# Side-chain swaps in a minibinder against a *Streptomyces* I36 protein

The binder covers several strands of the target, their adjoining loops and the C-terminal tail, a surface that mixes hydrophobic side chains with polar and charged ones. The target is a peptidase inhibitor family I36 protein from *Streptomyces*, and the binder is an 82-residue minibinder.

Target sequence: MTVGQADAEPASPAAGWDRCPAGNFCIFDGPDGTGGMAWFRSGSADLRGQGMDNRTTSYWNRSSSTFTMYDGYNYTGEDACITANSGPWTITGHYDNVASSVRATPGRTCPL

Starting binder: SFKNFIKELKKVLEKFADVKIIEETDDNVVLLVTKGGKIANLYVSKEEKMGFFLAEKKLDIDEKEIDKFYRKNGFKILFLVQ

A model of the two together, with the target as the first chain:
């Protein structure tokens, strides 16, 4: 079951972090806010709908809500907690290119 | 125990870098990690069983070995560059 609807569009290839609209959680398929971008107020149960499945390499949470990224569809699998108004940051290592769903998780507390 | 996990985590990191615990509460620890003039903070949450390794520039450390240690202990670690 999907709670949030995807509301993102592909961004131009050369744009950086400034493409991320205020009030949104943004994901990028390149480092440092490069590459394709998707952005969300509530999330997506299936990032294939935004062309971002297994592609997230950087992110910026410009929203007032904690977001959670998941490595499975429909908010399943291993997750990563992303604090409200955090980033922008580039992911390296194991969790690069693994996110398959994402949603706002207000009330969740993150370490960073 | 979480304190024992932190003690062992520090030992693993010290194979690659200089490590100091710079903040410690019952639920949260921050480690300062330095290698080759580069600095990172590793934020660890007991409750979330999660670590965030945040650096301004990527350090020359074995992220795969550190990730493996975390996962063996039921924790997750996200490596981030600003």
């Amino acid at each position: 079951m999907t709670v949030g609807q995807a509301d993102a569009e592909p961004a131009s290839p050369a744009a950086g972090w400034d493409r991320c609209p205020a009030g949104n959680f943004c994901i990028f398929d390149g480092p440092d806010g490069t590459g394709g971008m998707a952005w969300f107020r509530s999330g997506s149960a299936d990032l294939r709908g935004q062309g971002m499945d297994n592609r997230t390499t950087s992110y910026w949470n410009r929203s007032s809500s904690t977001f959670t990224m998941y490595d499975g569809y429909n908010y399943t699998g291993e997750d990563a907690c992303i604090t409200a108004n955090s980033g922008p940051w580039t992911i390296t290592g194991h969790y690069d290119n693994v996110a398959s769903s994402v949603r706002a998780t207000p009330g969740r507390t993150c370490p960073l | 125990s979480f304190k024992n996990f932190i003690k062992e985590l520090k030992k693993v990191l010290e194979k690659f870098a200089d490590v100091k615990i710079i903040e410690e509460t019952d639920d949260n620890v921050v480690l300062l990690v330095t290698k080759g003039g580069k600095i990172a903070n590793l934020y660890v949450s007991k409750e979330e069983k999660m670590g965030f390794f945040l650096a301004e520039k990527k350090l020359d450390i074995d992220e795969k070995e550190i990730d493996k240690f975390y996962r063996k202990n039921g924790f997750k670690i996200l490596f981030l560059v600003q």

All structures are predicted, and every outcome rests on a computed assessment of the interface rather than a measurement.

## p.Glu48Lys + p.Val81Glu

Binder Glu48, in a loop, forms a salt bridge with target Arg108 and rests against Pro111. Binder Val81, in strand 5, shares a backbone hydrogen bond with target Thr90.

The calculation strongly disfavors this mutant, and the starting design stays. No reliable binding arrangement emerges. Lysine may repel target Arg108, or glutamate may suit the strand less than valine, but the effects cannot be separated.

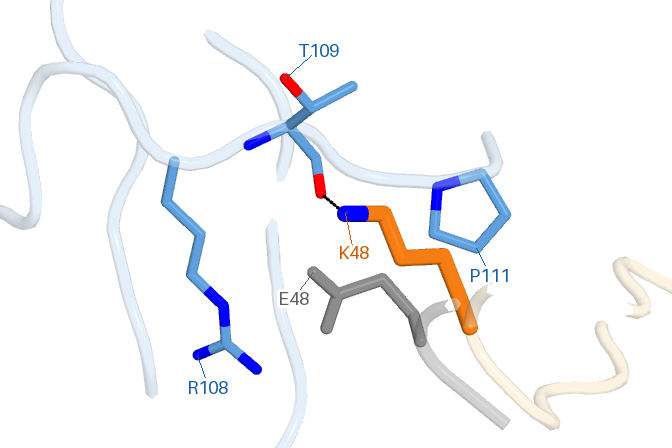
The p.Glu48Lys swap near target Arg108, Thr109 and Pro111, with the old side chain gray, the new one orange and target residues blue. In every panel, a dashed line is a polar contact in that particular model; the text follows the consensus of the predictions, so the two can differ.

## p.Glu48Val

Here binder Glu48 alone changes, trading the charge that pairs with target Arg108 for a small hydrophobic group.

The calculation is indifferent, so the starting design remains. Valine loses the salt bridge but still touches target Pro111, while binder Met50 reaches target Cys81. The bridge appears dispensable, at least when nonpolar contact can compensate.

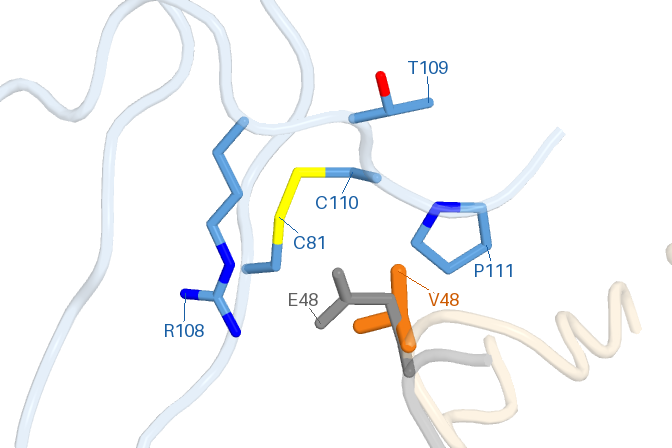
The p.Glu48Val swap with target Cys81, Arg108 and Pro111.

## p.Glu63Gln + p.Leu80Phe

Binder Glu63, in helix 2, hydrogen-bonds to target Thr92 and the Gly93 backbone. Binder Leu80, in strand 5, nestles against target Tyr59, Trp89 and Ile91.

This pair is strongly disfavored and is dropped. The binder cannot be placed with confidence. Phenylalanine may be too bulky for the leucine site, and neutral glutamine may accept hydrogen bonds less well than glutamate.

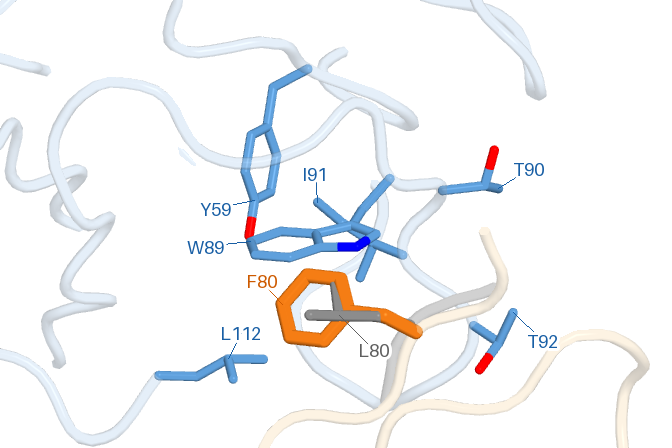
The p.Leu80Phe swap among target Tyr59, Trp89 and Ile91.

## p.Leu54Tyr + p.Phe79Gln

Binder Leu54, in strand 4, touches target Trp89 and Leu112. Binder Phe79, in strand 5, lies against target Thr92 and pairs with its backbone.

The calculation heavily disfavors the mutant, leaving the starting design in place. With no dependable complex to inspect, crowding by tyrosine and loss of the phenylalanine ring's packing are only possible explanations.

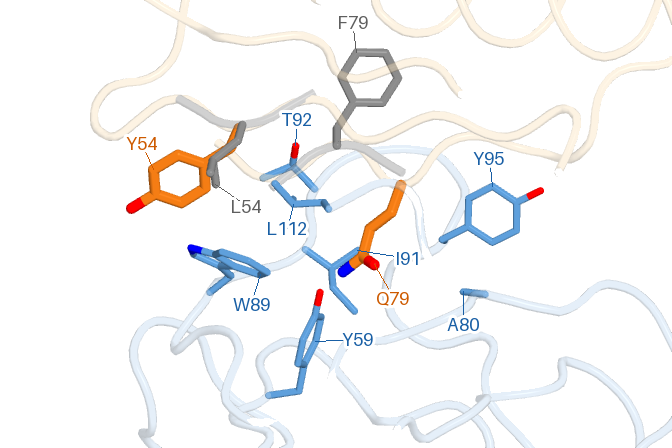
The p.Leu54Tyr + p.Phe79Gln mutant laid onto the earlier design's pose, near target Trp89, Thr92 and Leu112.

## p.Val12Phe + p.Asn41Lys

Binder Val12 lies in helix 1 and Asn41 in strand 3. Neither is in consistent contact with the target.

This mutant is strongly favored and becomes the best design so far. The new residues make no lasting target contact either, although binder Lys76 now leans on target Glu78. The contacts hardly explain so large a gain. Phenylalanine might fill out the binder's core, or lysine might suit the strand better than asparagine, but neither swap is tested alone.

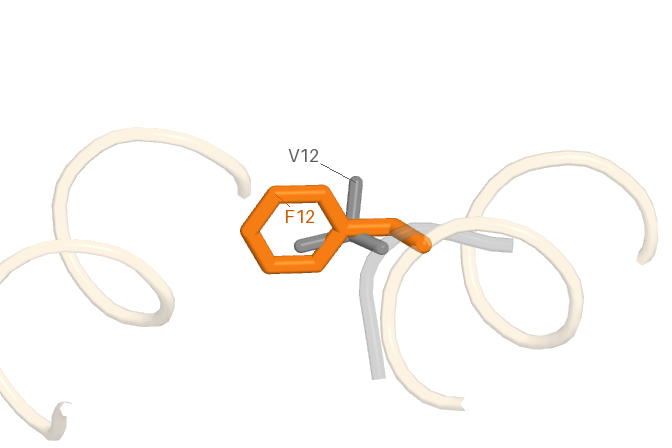
The p.Val12Phe swap, with no target residue close enough to draw.

## p.Asn4Lys + p.Tyr70Phe

Binder Asn4, in helix 1, and Tyr70, in helix 2, likewise have no regular partner on the target.

The calculation favors the pair, and both swaps are carried forward. No new contact accounts for this. Lysine generally suits helices better than asparagine, and phenylalanine is easier to bury than tyrosine, so the benefit may lie within the binder's fold.

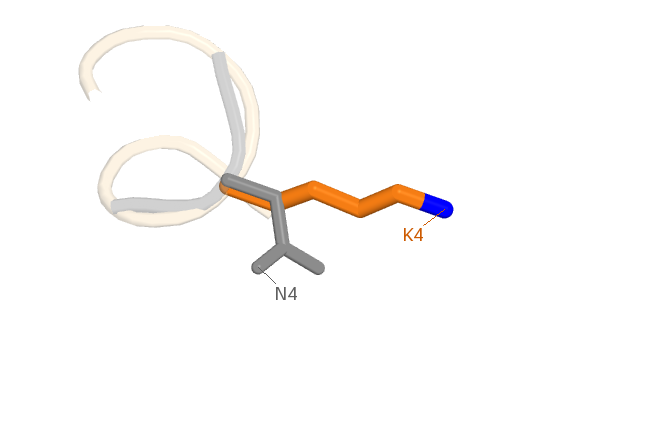
The p.Asn4Lys swap, too far from the target for any of its residues to appear.

## p.Leu80Tyr + p.Gln82Asn

Binder Leu80 meets target Tyr59, Trp89 and Ile91, and the binder's terminal Gln82 touches the same tryptophan.

Strongly disfavored, the mutant is set aside. It yields no trustworthy placement on the target. Both mutants with an aromatic ring at binder position 80 behave this way, suggesting limited room there, though each carries a second swap.

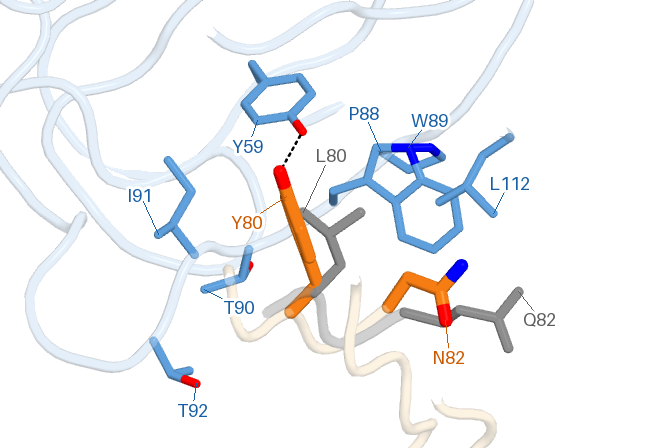
The p.Leu80Tyr + p.Gln82Asn swaps near target Tyr59, Pro88, Trp89 and Ile91.

## p.Leu54Ser + p.Glu63Val

Binder Leu54 spans target Trp89 and Leu112, while binder Glu63 hydrogen-bonds to the target loop at Thr92 and Gly93.

The calculation disfavors this combination, and it is not kept. Serine reaches only target Trp89, and valine merely grazes target Gly93. Reduced hydrophobic cover, lost hydrogen bonds or both probably account for the decline.

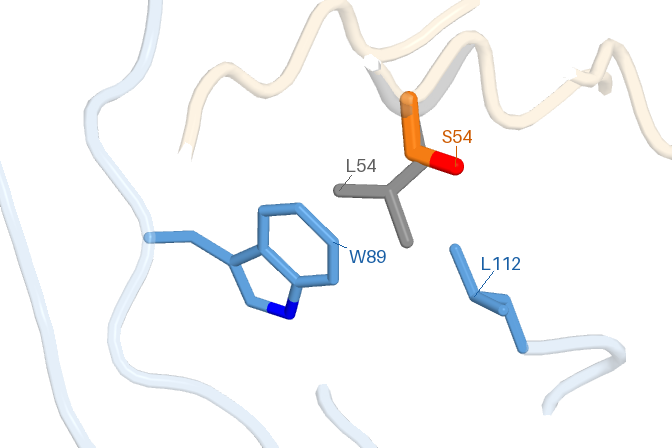
The p.Leu54Ser swap beside target Trp89 and Leu112.

## p.Phe52Glu

In the best design so far, binder Phe52, in strand 4, lies against target Cys81, Pro111 and Leu112.

The swap is favored and is carried forward. Glutamate keeps the contacts with target Pro111 and Leu112, and binder Tyr43 and Met50 both gain contact with that proline. A charged residue can still pack through its methylene groups, and removing the ring may let its neighbors settle around the target's tail.

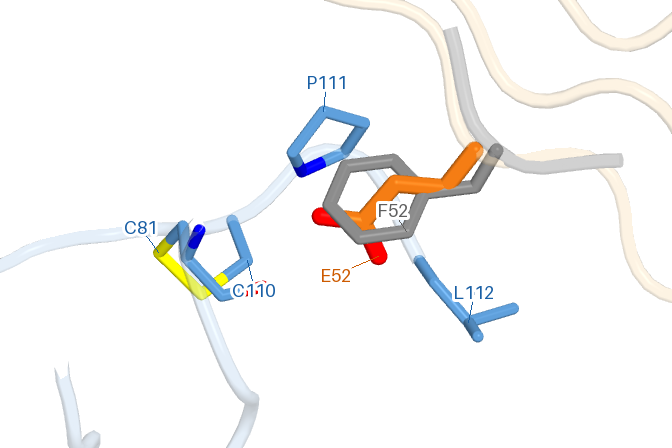
The p.Phe52Glu swap with target Cys81, Pro111 and Leu112.

## p.Ser45Leu + p.Lys76Asn

Binder Ser45, in strand 3, touches target Pro111. Binder Lys76, in strand 5, rests on target Glu78 and makes a salt bridge and a backbone-directed hydrogen bond to target Asp79, close to the like charge of target Arg108.

The mutant is disfavored and discarded. Leucine covers target Thr109, Cys110 and Pro111, while asparagine exchanges the lysine's contacts for a hydrogen bond to target Tyr95. Losing the charge pair may outweigh the added packing.

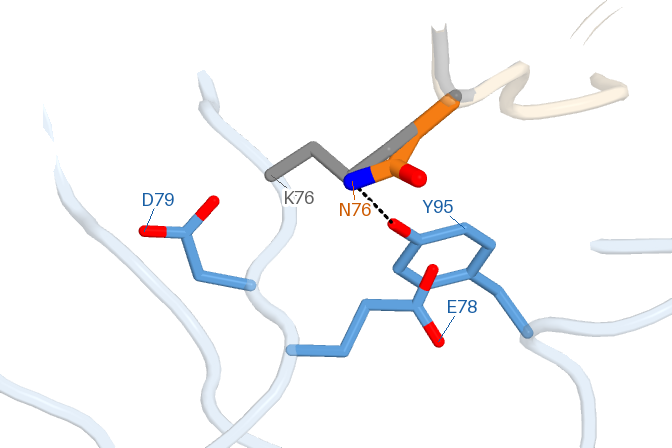
The p.Lys76Asn swap near target Glu78, Asp79 and Tyr95.

## p.Val44Ile + p.Glu52Val

Binder Val44, in strand 3, only brushes target Pro111, whereas binder Glu52 sits against target Pro111 and Leu112.

The calculation finds little difference, and the best design so far is unchanged. Isoleucine makes no persistent target contact, and valine preserves both of glutamate's. This suggests that modest size matters more than negative charge at binder position 52.

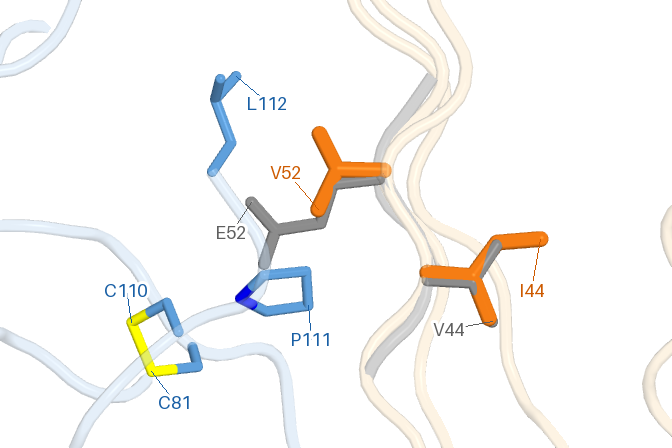
The p.Val44Ile + p.Glu52Val swaps near target Cys110, Pro111 and Leu112.

## p.Glu52Leu + p.Val81Tyr

Binder Glu52, against target Pro111 and Leu112, now changes together with binder Val81, the backbone partner of target Thr90.

The calculation strongly disfavors the result, so neither swap is kept. Leucine touches only target Leu112. Tyrosine retains the backbone bond and lies on target Thr92, which binder Phe79 no longer packs against. Binder Leu54 also loses target Leu112, and binder Glu63 its bond to target Gly93. The large ring may displace its neighbors, though leucine could contribute.

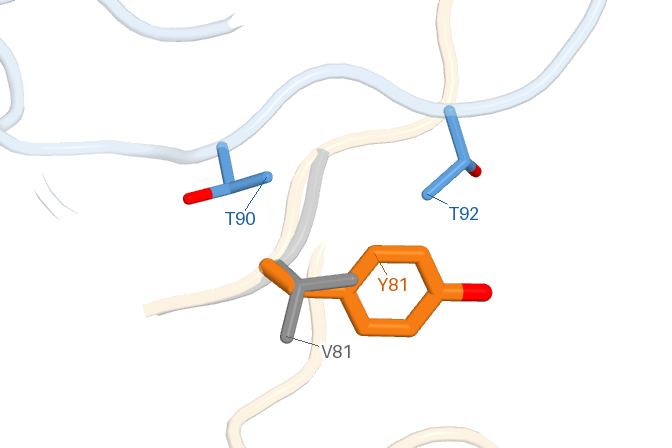
The p.Val81Tyr swap beside target Thr90 and Thr92.

## p.Ile77Asn

Binder Ile77, in strand 5, makes only glancing contact with target Tyr95.

This single swap is strongly disfavored and is dropped. Asparagine gains a backbone hydrogen bond to target His94, but binder Glu48, Met50 and Arg71 lose their packing against target Arg108, Ala80 and His94, respectively. Such scattered changes suggest that isoleucine anchors the strand in the binder's core, a role poorly suited to a polar amide.

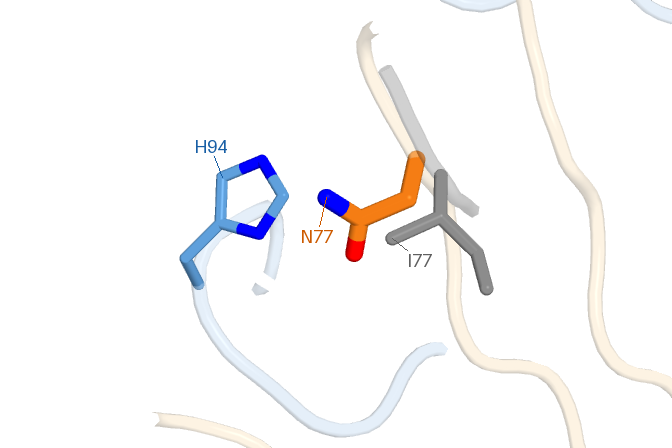
The p.Ile77Asn swap near target His94.

## p.Tyr43Asn

Binder Tyr43, in strand 3, lies across target Pro111 and Leu112.

The calculation disfavors the mutant by a wide margin, and tyrosine stays. Asparagine reaches only target Leu112, which binder Leu54 ceases to touch, and binder Glu48 stops packing against target Arg108. Aromatic rings stack well on proline, so tyrosine probably provides a platform for the target's tail.

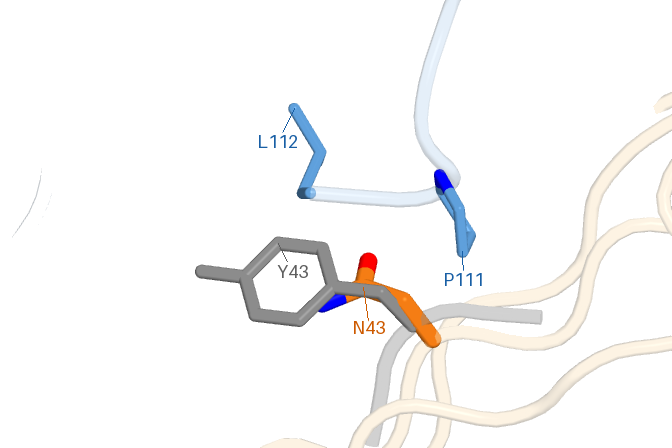
The p.Tyr43Asn swap with target Pro111 and Leu112.

## p.Leu78Arg

Binder Leu78, in strand 5, rests against target Tyr95.

Arginine is strongly disfavored and is not adopted. It contacts target Ala80 instead, while binder Met50 loses that alanine and binder Glu63 loses its bond to target Gly93. A long, charged side chain seems to disturb this largely nonpolar part of the interface.

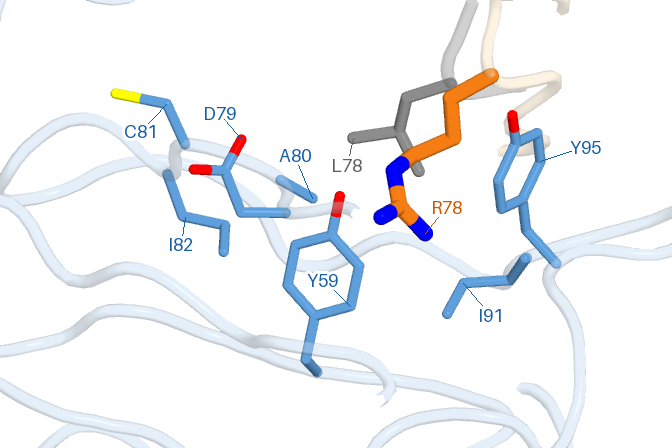
The p.Leu78Arg swap among target Tyr59, Ala80, Ile91 and Tyr95.

## p.Lys76Arg + p.Leu78Glu

Binder Lys76 engages target Glu78 and Asp79, and binder Leu78 touches target Tyr95.

The calculation disfavors this pair, and the best design so far stands. Arginine keeps both acidic partners and adds a hydrogen bond to target Tyr95. Glutamate touches that tyrosine and bonds to target Tyr59. Yet binder Met50 and Glu63 suffer the same losses as in the preceding mutant, suggesting that either charge is costly at binder position 78.

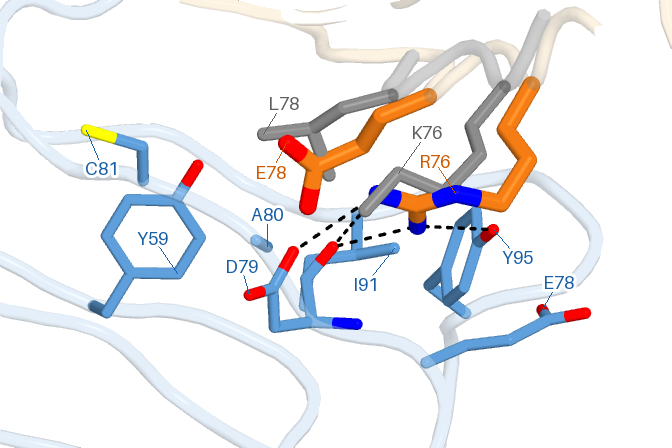
The p.Lys76Arg + p.Leu78Glu swaps near target Tyr59, Glu78, Asp79 and Tyr95.

## p.Glu48Ile + p.Arg71Ile

Binder Glu48 pairs with target Arg108. Binder Arg71, in helix 2, forms a salt bridge with target Glu78 and both touches and hydrogen-bonds to target His94.

The mutant is disfavored and left behind. Binder Ile48 meets target Cys81 and Pro111, but binder Ile71 finds no stable partner. Since valine is tolerated at position 48 in the starting design, losing the arginine is the likelier cause.

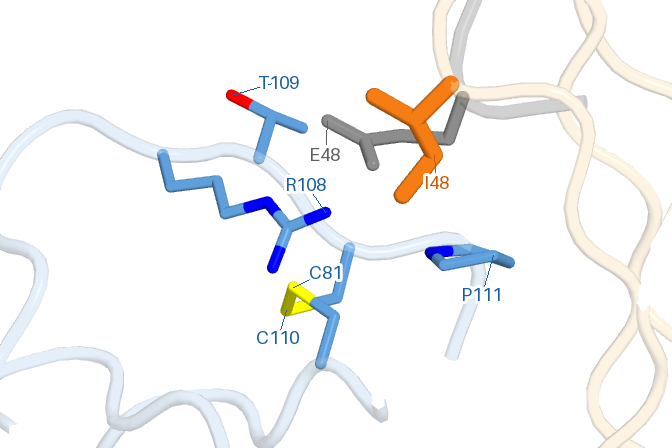
The p.Glu48Ile swap with target Cys81, Arg108 and Pro111.

## The resulting design and the target's preferences

The best design overall carries p.Asn4Lys + p.Val12Phe + p.Asn41Lys + p.Phe52Glu + p.Tyr70Phe. The calculation strongly favors it over the start, and its interface is predicted with confidence.

Final binder: SFKKFIKELKKFLEKFADVKIIEETDDNVVLLVTKGGKIAKLYVSKEEKMGEFLAEKKLDIDEKEIDKFFRKNGFKILFLVQ

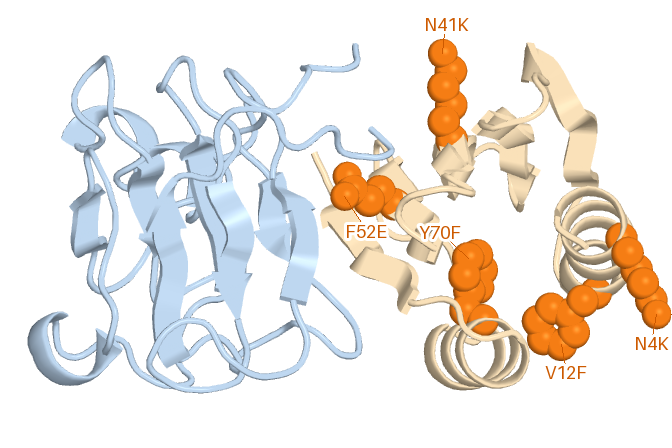
The whole final complex, with the target pale blue, the binder pale orange and side chains that differ from the start as orange spheres.

The predictions favor a binder strand whose Phe79 and Val81 pair with the backbone of target Thr92 and Thr90. Aliphatic side chains support this pairing: binder Leu78 against target Tyr95, binder Leu80 against target Tyr59, Trp89 and Ile91, and binder Leu54 between target Trp89 and Leu112. Around the target's tail, they favor aromatic binder Tyr43, accompanied by Met50 and a modest side chain such as glutamate or valine at position 52.

Among polar contacts, the favored designs keep binder Glu63 for target Thr92 and Gly93, and positive binder residues at 71 and 76 for target Glu78 and Asp79. The salt bridge from binder position 48 appears optional. Residues with little or no target contact also count, including hydrophobic Ile77 and the retained pairs Phe12 with Lys41 and Lys4 with Phe70, perhaps by supporting the binder's fold.

The predictions argue against asparagine at binder positions 43 and 77 and against charge at 78. Less certainly, because the evidence comes from paired swaps, they also discourage aromatic rings at 54, 80 and 81.